# Substitutions in a nanobody directed at PilZ

Target, the pilus assembly protein PilZ: MTIENENTSTSAQPDKRSEHRTPMKCKLKVSHPSIGDQIVTTRDISDGGVFLLTENIPMPPVGTVVQGQVQGMGETAPVLKMKIVRMEPAGIGLKFIS

Starting nanobody (VHH): AVQLQASGGGFVQPGGSLRLSCAASGFTFSLYNMGWFRQAPGKEREFVSAITHIGGRTYYADSVKGRFTISRDNSKNTVYLQMNSLRAEDTATYYCAAAFFGSIGLGNPESYHYWGQGTQVTVSS

The two are predicted to dock like this:
Amino acid sequence: MTIENENTSTSAQPDKRSEHRTPMKCKLKVSHPSIGDQIVTTRDISDGGVFLLTENIPMPPVGTVVQGQVQGMGETAPVLKMKIVRMEPAGIGLKFIS
Amino acid sequence: AVQLQASGGGFVQPGGSLRLSCAASGFTFSLYNMGWFRQAPGKEREFVSAITHIGGRTYYADSVKGRFTISRDNSKNTVYLQMNSLRAEDTATYYCAAAFFGSIGLGNPESYHYWGQGTQVTVSS
Repeated sequence: MTIENENTSTSAQPDKRSEHRTPMKCKLKVSHPSIGDQIVTTRDISDGGVFLLTENIPMPPVGTVVQGQVQGMGETAPVLKMKIVRMEPAGIGLKFIS
Repeated sequence: AVQLQASGGGFVQPGGSLRLSCAASGFTFSLYNMGWFRQAPGKEREFVSAITHIGGRTYYADSVKGRFTISRDNSKNTVYLQMNSLRAEDTATYYCAAAFFGSIGLGNPESYHYWGQGTQVTVSS
């Protein structure tokens, strides 16, 4: 219903930090040599990124590229490359890069 | 098996309108960005329009802005392309395609994991 509300954005406006984020809860396997394979839950997603709930799992620093793969689908989901761009107590924000 | 079935093409005079539909099955539609591409004989496939998996953003090639509107209905697993003010240069086979929600560069065909077989649009000159 509200599909077209973004279609005219042109950009003189400073920084559209209000990239739309939609709550989404799914299981994602995050992989990197420093953490191995870790199963975490997404909190929300946007066009360009995802926030992962990582609580007690130590994560590599901002700037690190990790792989992610959504779990529980009827078929094997594509492997995503993502860069950690933000760390918070509840988890990490990532930007898709591939 | 994954299927993207495009329909709604046909013959139309310049200035006319068509609405394309693409019905999806075999995958979780709400986790995929959807795109429309087109290819005329002897030309490379080109980006037409895309819509994000949650419907929050739409994208259009410059040649179609203001004339074409993409939309989706996740309850029907269907993406649409409303084409108005059609021109002869819009004549092409139109393909729908699906890209998993983490894909970037939705104008790039290589970002798309599944492709439909297309529907022909012919605009008389």

The site on PilZ combines a hydrophobic patch, including Ile45, Val70, Met73, Pro78, Leu80 and Phe96, with an acidic loop residue, Asp47. The binder covers the patch with Phe100 and Phe101 of CDR3, meets Asp47 with CDR2, and rests CDR1 against target Met24 and Met73. Numbering is sequential along each chain and follows no antibody scheme.

All structures and binding outcomes here are computed, and none has been measured. Each trial alters the working design, which is initially the starting nanobody.

## Trial 1: p.Thr58Gln

Binder Thr58, in CDR2, has no stable contact with PilZ. Adding p.Thr58Gln should make little difference to predicted binding. Glutamine also stays clear of the target, which probably explains the result, and Thr58 is kept.

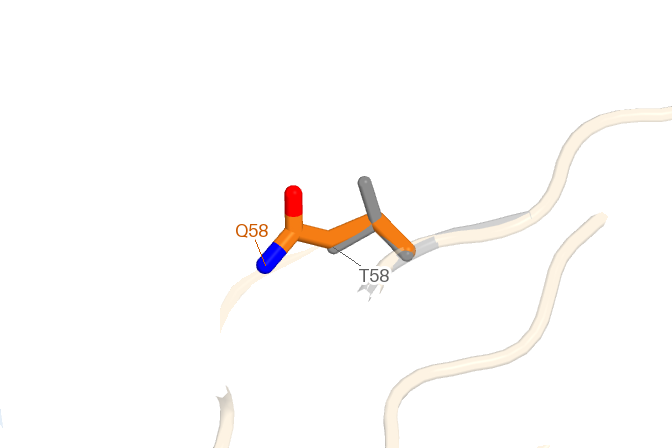
Close-up of p.Thr58Gln, with the old side chain gray and the new one orange; target residues, blue in other close-ups, are too distant to be drawn. Throughout, dashed lines are the polar contacts of just the one model drawn; some don't hold up in repeat predictions, and the text doesn't count them.

## Trial 2: p.Gly55Tyr/p.Gly56His

Neither CDR2 glycine steadily touches the target. Set against the working design, the double variant shows much the same computed binding and is not adopted. Tyr55 lies against target Glu19, His20, Ser46 and Asp47, while His56 finds no partner. The pose shifts, adding a backbone hydrogen bond from binder Ile54 to Asp47 but costing packing at binder His53, Ile54 and Arg57. Gains and losses may cancel.

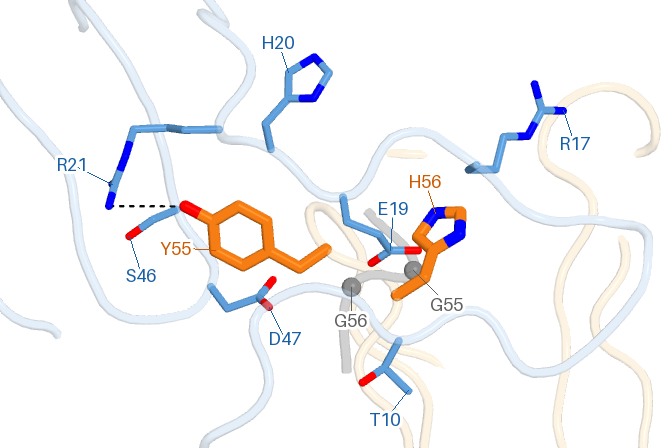
p.Gly55Tyr/p.Gly56His with nearby target residues, including Glu19, His20, Ser46 and Asp47.

## Trial 3: p.Gly55Ser

Binder Gly55, which has no lasting contact, now changes alone. The model suggests that p.Gly55Ser leaves affinity higher than before, and it joins the working design. Ser55 forms backbone and side-chain hydrogen bonds with target Asp47. In the shifted pose, binder Ile54 also bonds to Asp47 and meets target Ile45, though binder His53 and Arg57 lose packing. A small hydroxyl side chain seems well suited to this carboxylate.

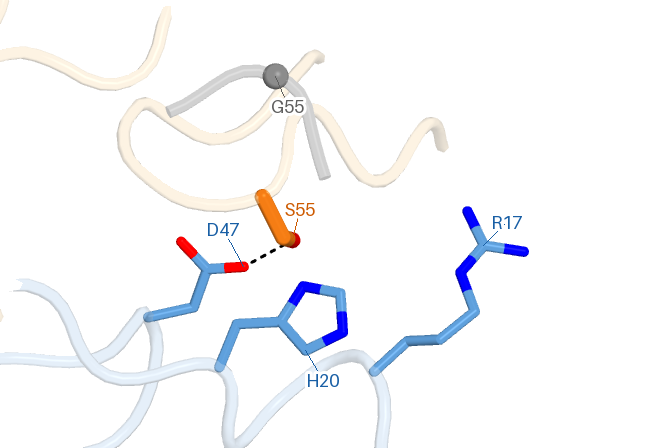
p.Gly55Ser with target Arg17, His20 and Asp47.

## Trial 4: p.Gly102Tyr

Gly102 in CDR3 grazes target Leu80, Phe96 and Ser98. Relative to the working design, p.Gly102Tyr is predicted to strongly disfavor complex formation, so glycine stays. No reliable pose emerges from which to read contacts. The loop may lack room for a ring, or need a backbone shape that glycine allows.

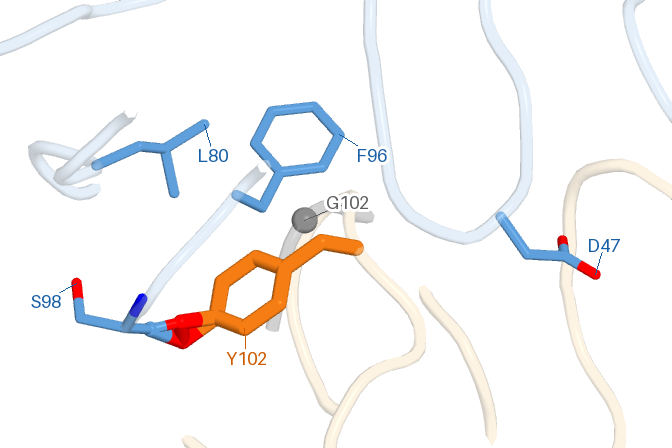
p.Gly102Tyr with target Asp47, Leu80, Phe96 and Ser98.

## Trial 5: p.Tyr59Phe

Tyr59 in CDR2 only brushes target Glu4. With p.Tyr59Phe, the nanobody is expected to bind about as strongly. The pose shifts and Phe59 holds no steady contact, suggesting that the hydroxyl contributes little here. Tyr59 remains.

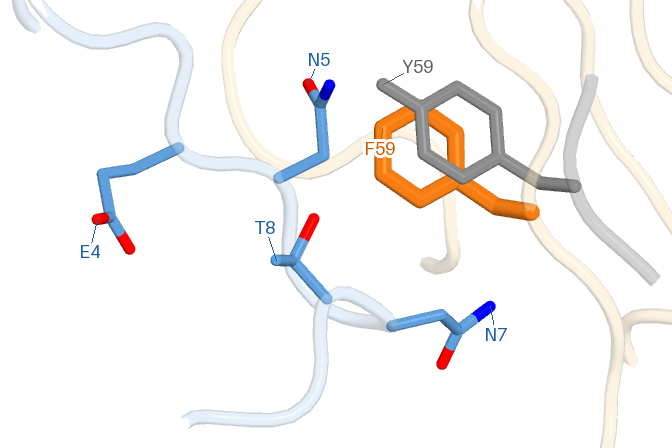
p.Tyr59Phe with target Glu4, Asn5, Asn7 and Thr8.

## Trial 6: p.Ser55Gly/p.Phe100Ile

Binder Ser55 hydrogen-bonds to target Asp47, and Phe100 covers target Val70, Met73, Ala77, Pro78 and Leu80. Adding this pair should make predicted binding weaker, and it is dropped. Positions 54 and 55 lose their bonds to Asp47, and Ile100 reaches only Pro78 and Leu80, although CDR1 and binder His53 gain packing as the pose moves. Undoing the serine probably costs something, and the smaller side chain at 100 may too, but its share is not isolated.

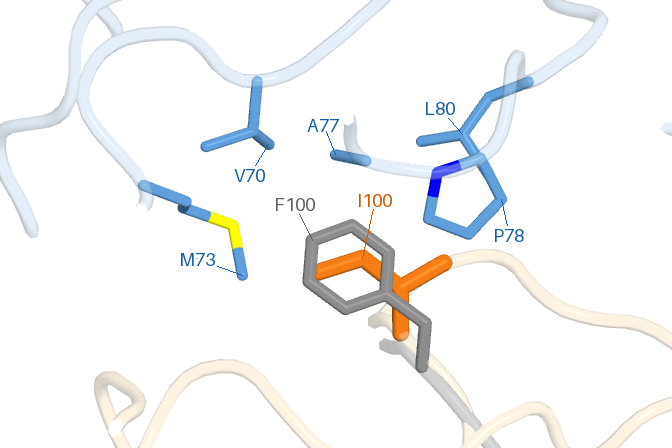
p.Phe100Ile with target Val70, Met73, Ala77, Pro78 and Leu80.

## Trial 7: p.Ile104Met

Ile104 in CDR3 rests on target Ile97 and Ser98. Compared with the working design, the methionine variant is essentially indistinguishable in modelled binding. Met104 keeps both contacts and adds target Phe96, so one aliphatic side chain seems able to stand in for the other. Ile104 is retained.

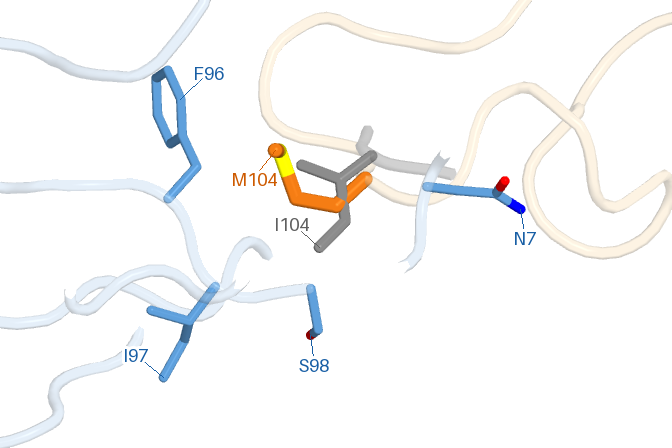
p.Ile104Met with target Asn7, Phe96, Ile97 and Ser98.

## Trial 8: p.Arg57Pro/p.Gly105Asp

In the working design, Arg57 of CDR2 forms a salt bridge with target Asp15, while Gly105 of CDR3 has no regular partner. The model suggests that the pair lowers affinity, and neither substitution is kept. Pro57 touches target Asp47 and Asp105 stays unengaged. The pose shifts, and the salt bridge disappears along with the hydrogen bonds from binder Ile54 and Ser55. Proline may distort CDR2, though the added negative charge could also matter.

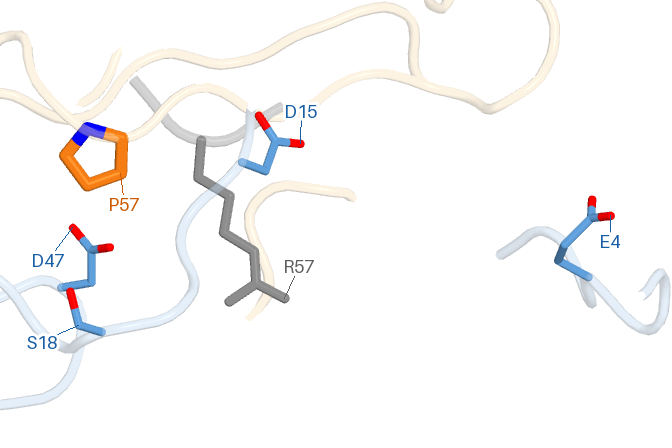
p.Arg57Pro with target Glu4, Asp15, Ser18 and Asp47.

## Trial 9: p.Tyr59Gln/p.Gly102Tyr

Binder Tyr59 lightly touches target Glu4, and Gly102 skims target Leu80, Phe96 and Ser98. Relative to the working design, this pair seems to disfavor complex formation in the model and is set aside. The pose is too uncertain to interpret. Tyr102 is the likelier cause, given its effect alone.

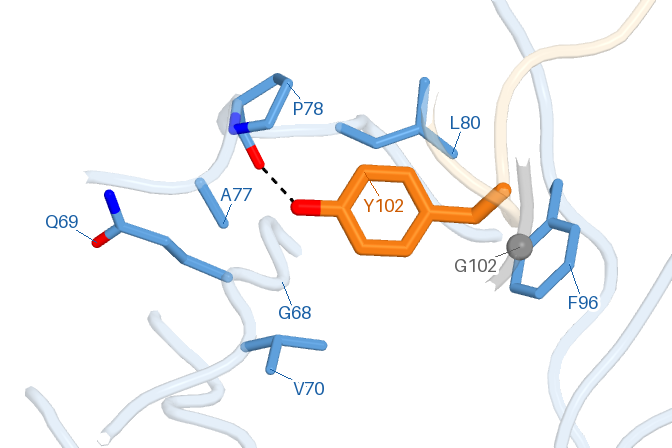
p.Gly102Tyr with target residues including Val70, Pro78, Leu80 and Phe96.

## Trial 10: p.His113Asp

His113 in CDR3 lies against target Pro78. Carrying p.His113Asp, the nanobody is expected to bind less strongly, so histidine stays. Asp113 scarcely reaches the proline. A short, charged side chain is probably a poor replacement for a ring against this nonpolar surface.

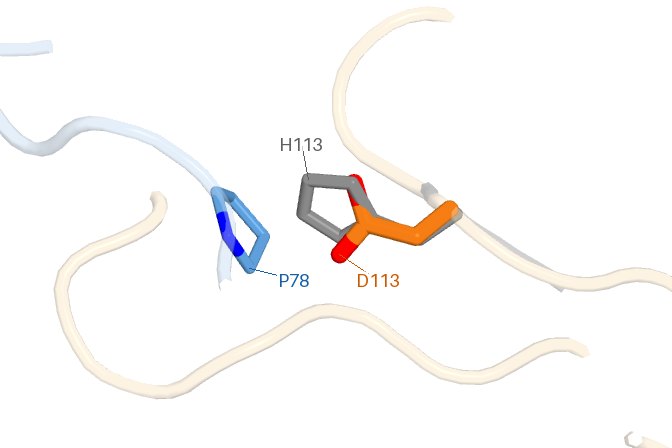
p.His113Asp with target Pro78.

## Trial 11: p.Ile54Val

Ile54 in CDR2 contacts target Thr22, Ile45 and Ser46 and makes a backbone hydrogen bond to Asp47. Adding p.Ile54Val should make predicted binding tighter, and it is carried forward. Val54 preserves all these contacts and adds target His20, while the shifted pose lets binder Tyr32 hydrogen-bond to target Glu75. Being one carbon smaller, valine may let the loop settle more snugly.

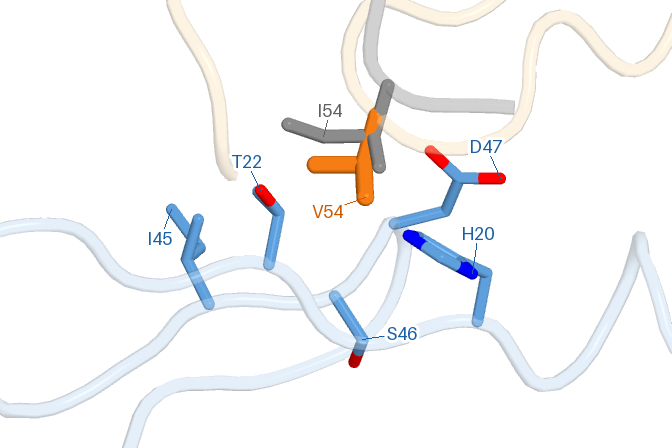
p.Ile54Val with target His20, Thr22, Ile45, Ser46 and Asp47.

## Trial 12: p.Gly105Arg

Binder Gly105 makes no persistent contact. Set against the working design, the arginine variant is superior in computed binding and takes its place. Arg105 only grazes target Ser98, and binder Ile104 loses its packing on that residue as the pose moves. These contacts do not explain the gain; longer-range electrostatics or a changed loop shape might.

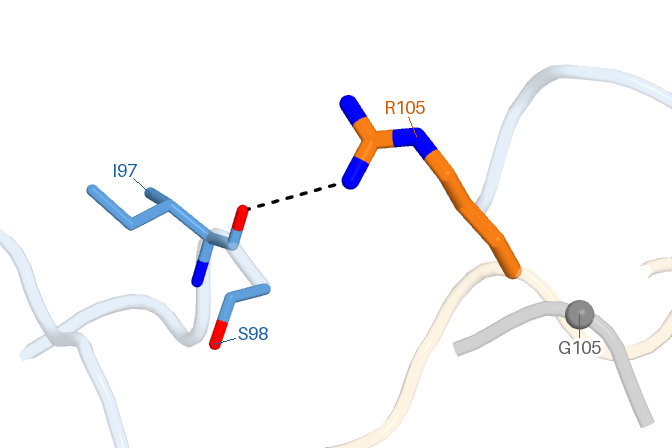
p.Gly105Arg with target Ile97 and Ser98.

## Trial 13: p.Thr52Ser

Thr52 in CDR2 both hydrogen-bonds to target Asp47 and presses against it. The model suggests that p.Thr52Ser leaves affinity far lower, and threonine is kept. Ser52 retains the bond but loses the packing. Binder Val54 also loses its bond to Asp47, and its contact with target His20 passes to binder Ser55. The threonine methyl group probably helps hold the loop around the aspartate.

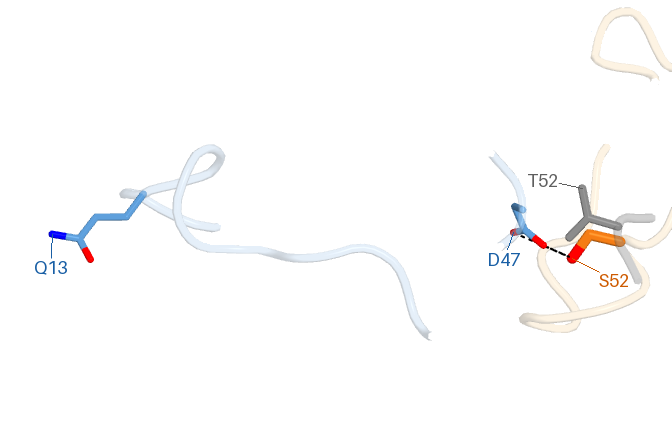
p.Thr52Ser with target Gln13 and Asp47.

## Trial 14: p.Ser55Asn

Binder Ser55 holds target Asp47 through backbone and side-chain hydrogen bonds. Relative to the working design, p.Ser55Asn is predicted to disfavor complex formation sharply, so serine stays. Asn55 keeps the backbone bond, packs against Asp47 and target His20, and bonds to the His20 backbone. The side-chain bond to Asp47 is gone, however, and the new contacts apparently cannot replace it.

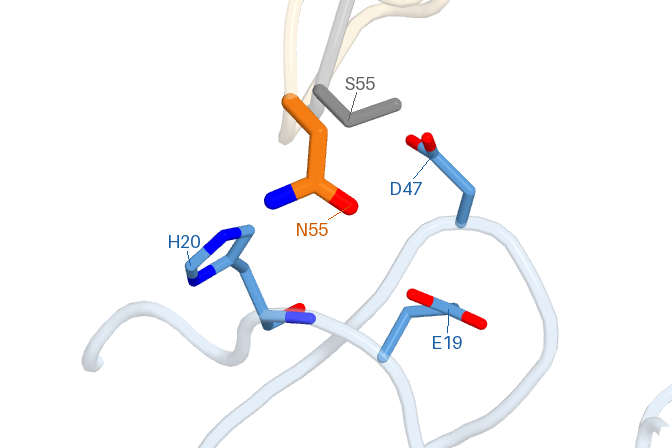
p.Ser55Asn with target Glu19, His20 and Asp47.

## Trial 15: p.His53Arg

His53 in CDR2 sits against target Ile45. With p.His53Arg, the nanobody is expected to bind much less strongly, and the substitution is discarded. Arg53 merely brushes target Thr22 and Ile45. The pose shifts, separating binder Val54 from target His20 and binder Ile104 from target Ile97. A long, charged side chain seems to fit poorly here, disturbing both loops.

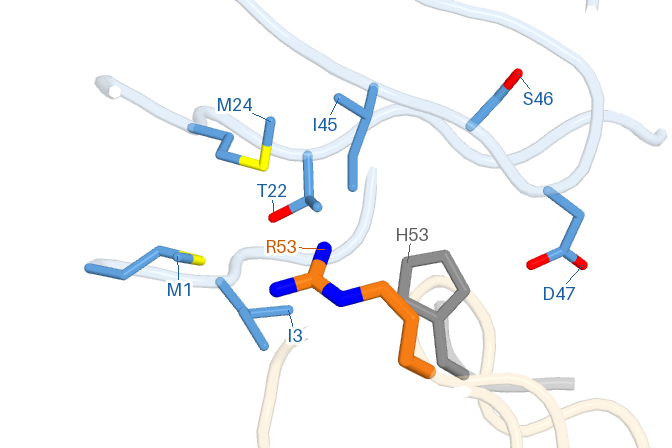
p.His53Arg with target residues including Thr22, Met24, Ile45 and Asp47.

## Trial 16: p.Arg105Phe

Binder Arg105 has only a glancing contact with target Ser98. Adding p.Arg105Phe should make predicted binding weaker, so arginine remains. Phe105 packs more fully against Ser98, so contact alone does not account for the loss. Arginine's charge or polarity may suit this position better than a hydrophobic ring.

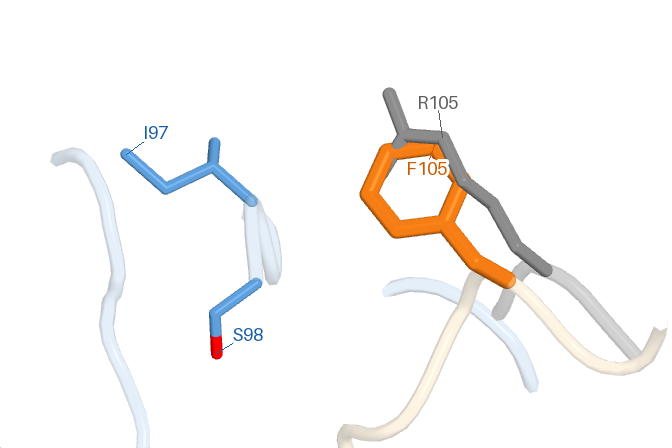
p.Arg105Phe with target Ile97 and Ser98.

## Trial 17: p.Ile104His

Binder Ile104 now lies against target Phe96 and Ile97. Compared with the working design, the histidine variant is far inferior in modelled binding and is not kept. His104 hydrogen-bonds to the Phe96 backbone and contacts target Ile97 and Ser98, while binder Leu31 gains packing on target Met24. Since methionine is tolerated in an earlier design, the penalty may come from partly burying a polar ring where an aliphatic chain fits.

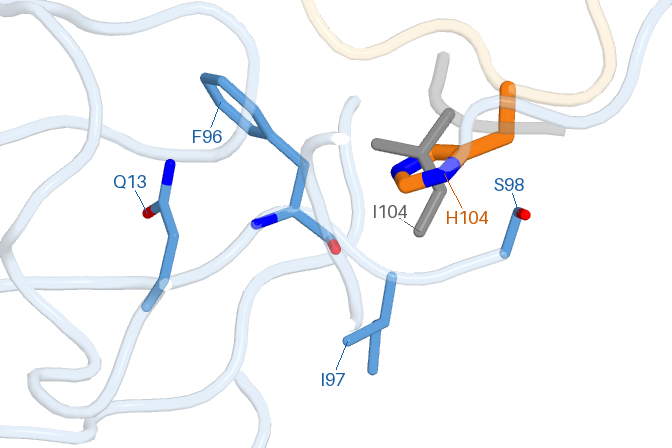
p.Ile104His with target Gln13, Phe96, Ile97 and Ser98.

## Trial 18: p.Thr52Lys

Binder Thr52 supplies a hydrogen bond and packing at target Asp47. The model suggests that p.Thr52Lys leaves affinity much lower, and Thr52 stays. In a shifted pose, Lys52 touches Asp47 but forms neither a hydrogen bond nor a salt bridge with it. Lysine is probably too long to place its charge on so close a partner.

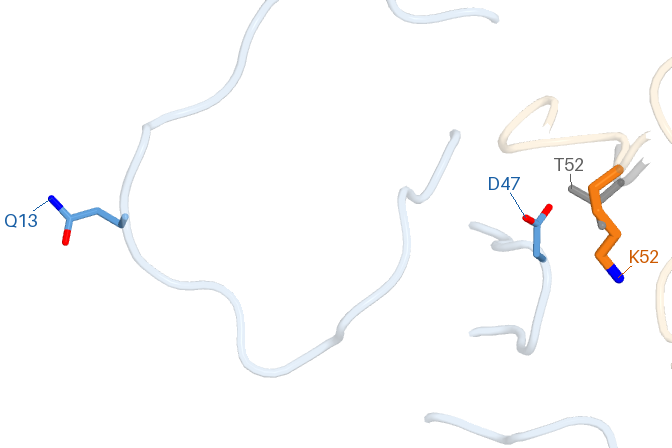
p.Thr52Lys with target Gln13 and Asp47.

## Trial 19: p.Leu31Phe/p.Gly107Asp

Leu31 in CDR1 now only just reaches target Met24, and Gly107 in CDR3 has no stable contact. Relative to the working design, the pair is predicted to favor complex formation, and both are adopted. Phe31 nestles against target Met24 and Met73, Asp107 grazes target Thr2, and binder Ile104 regains target Ser98. Aromatic rings pair well with methionine, which offers a plausible reason, but neither substitution is tested alone.

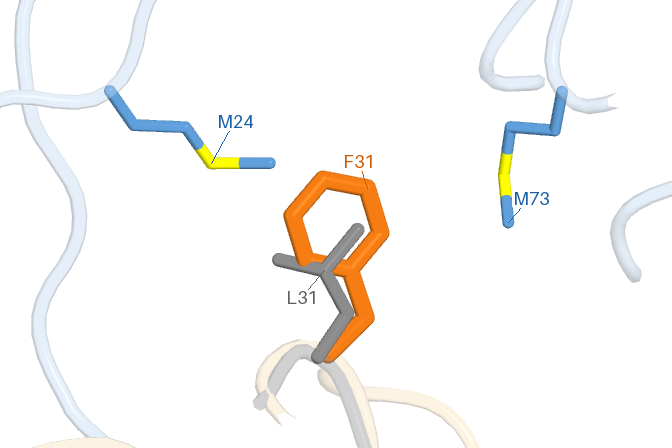
p.Leu31Phe with target Met24 and Met73.

## The resulting design

The best design overall carries p.Leu31Phe/p.Ile54Val/p.Gly55Ser/p.Gly105Arg/p.Gly107Asp. Its predicted binding is far better than that of the starting nanobody, and its interface is modelled with confidence.

Final sequence: AVQLQASGGGFVQPGGSLRLSCAASGFTFSFYNMGWFRQAPGKEREFVSAITHVSGRTYYADSVKGRFTISRDNSKNTVYLQMNSLRAEDTATYYCAAAFFGSIRLDNPESYHYWGQGTQVTVSS

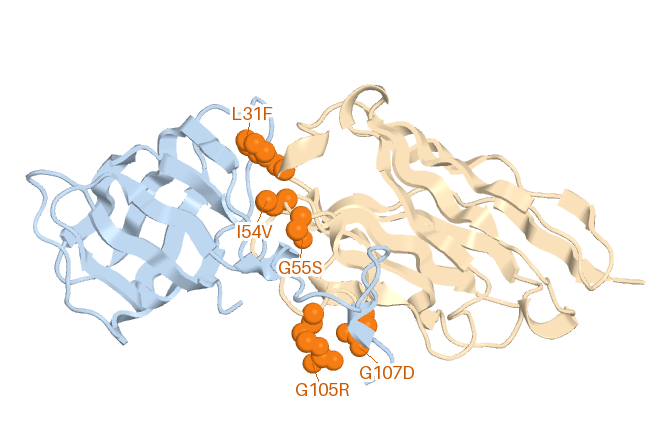
The whole final complex, with PilZ pale blue, the binder pale orange and the side chains that differ from the start as orange spheres.

## What PilZ wants from a binder

The predictions favor a compact CDR2 fitted around target Asp47. Binder Thr52 provides a hydroxyl and packing, Val54 a small branched side chain and a backbone hydrogen bond, and Ser55 a short hydrogen-bond donor. Beside them, His53 rests on target Ile45. The fit appears exacting, since even serine at 52 or asparagine at 55 carries a large predicted cost.

Over the hydrophobic patch, the favored design uses rings. Binder Phe100 and Phe101 cover the surface around target Val70 and Leu80, and His113 meets target Pro78. Binder Phe31 lies on target Met24 and Met73, though its benefit is seen only together with Asp107. Binder position 104 suits isoleucine or methionine, and 105 favors arginine for reasons the contacts leave open. The single substitutions at 58 and 59 change little.

The predictions argue against long cationic side chains at binder positions 52 and 53, tyrosine in place of Gly102, histidine at 104, phenylalanine in place of Arg105 and aspartate at 113. They favor preserving the hydrogen bonds to target Asp47 and the nonpolar packing over simply adding contacts.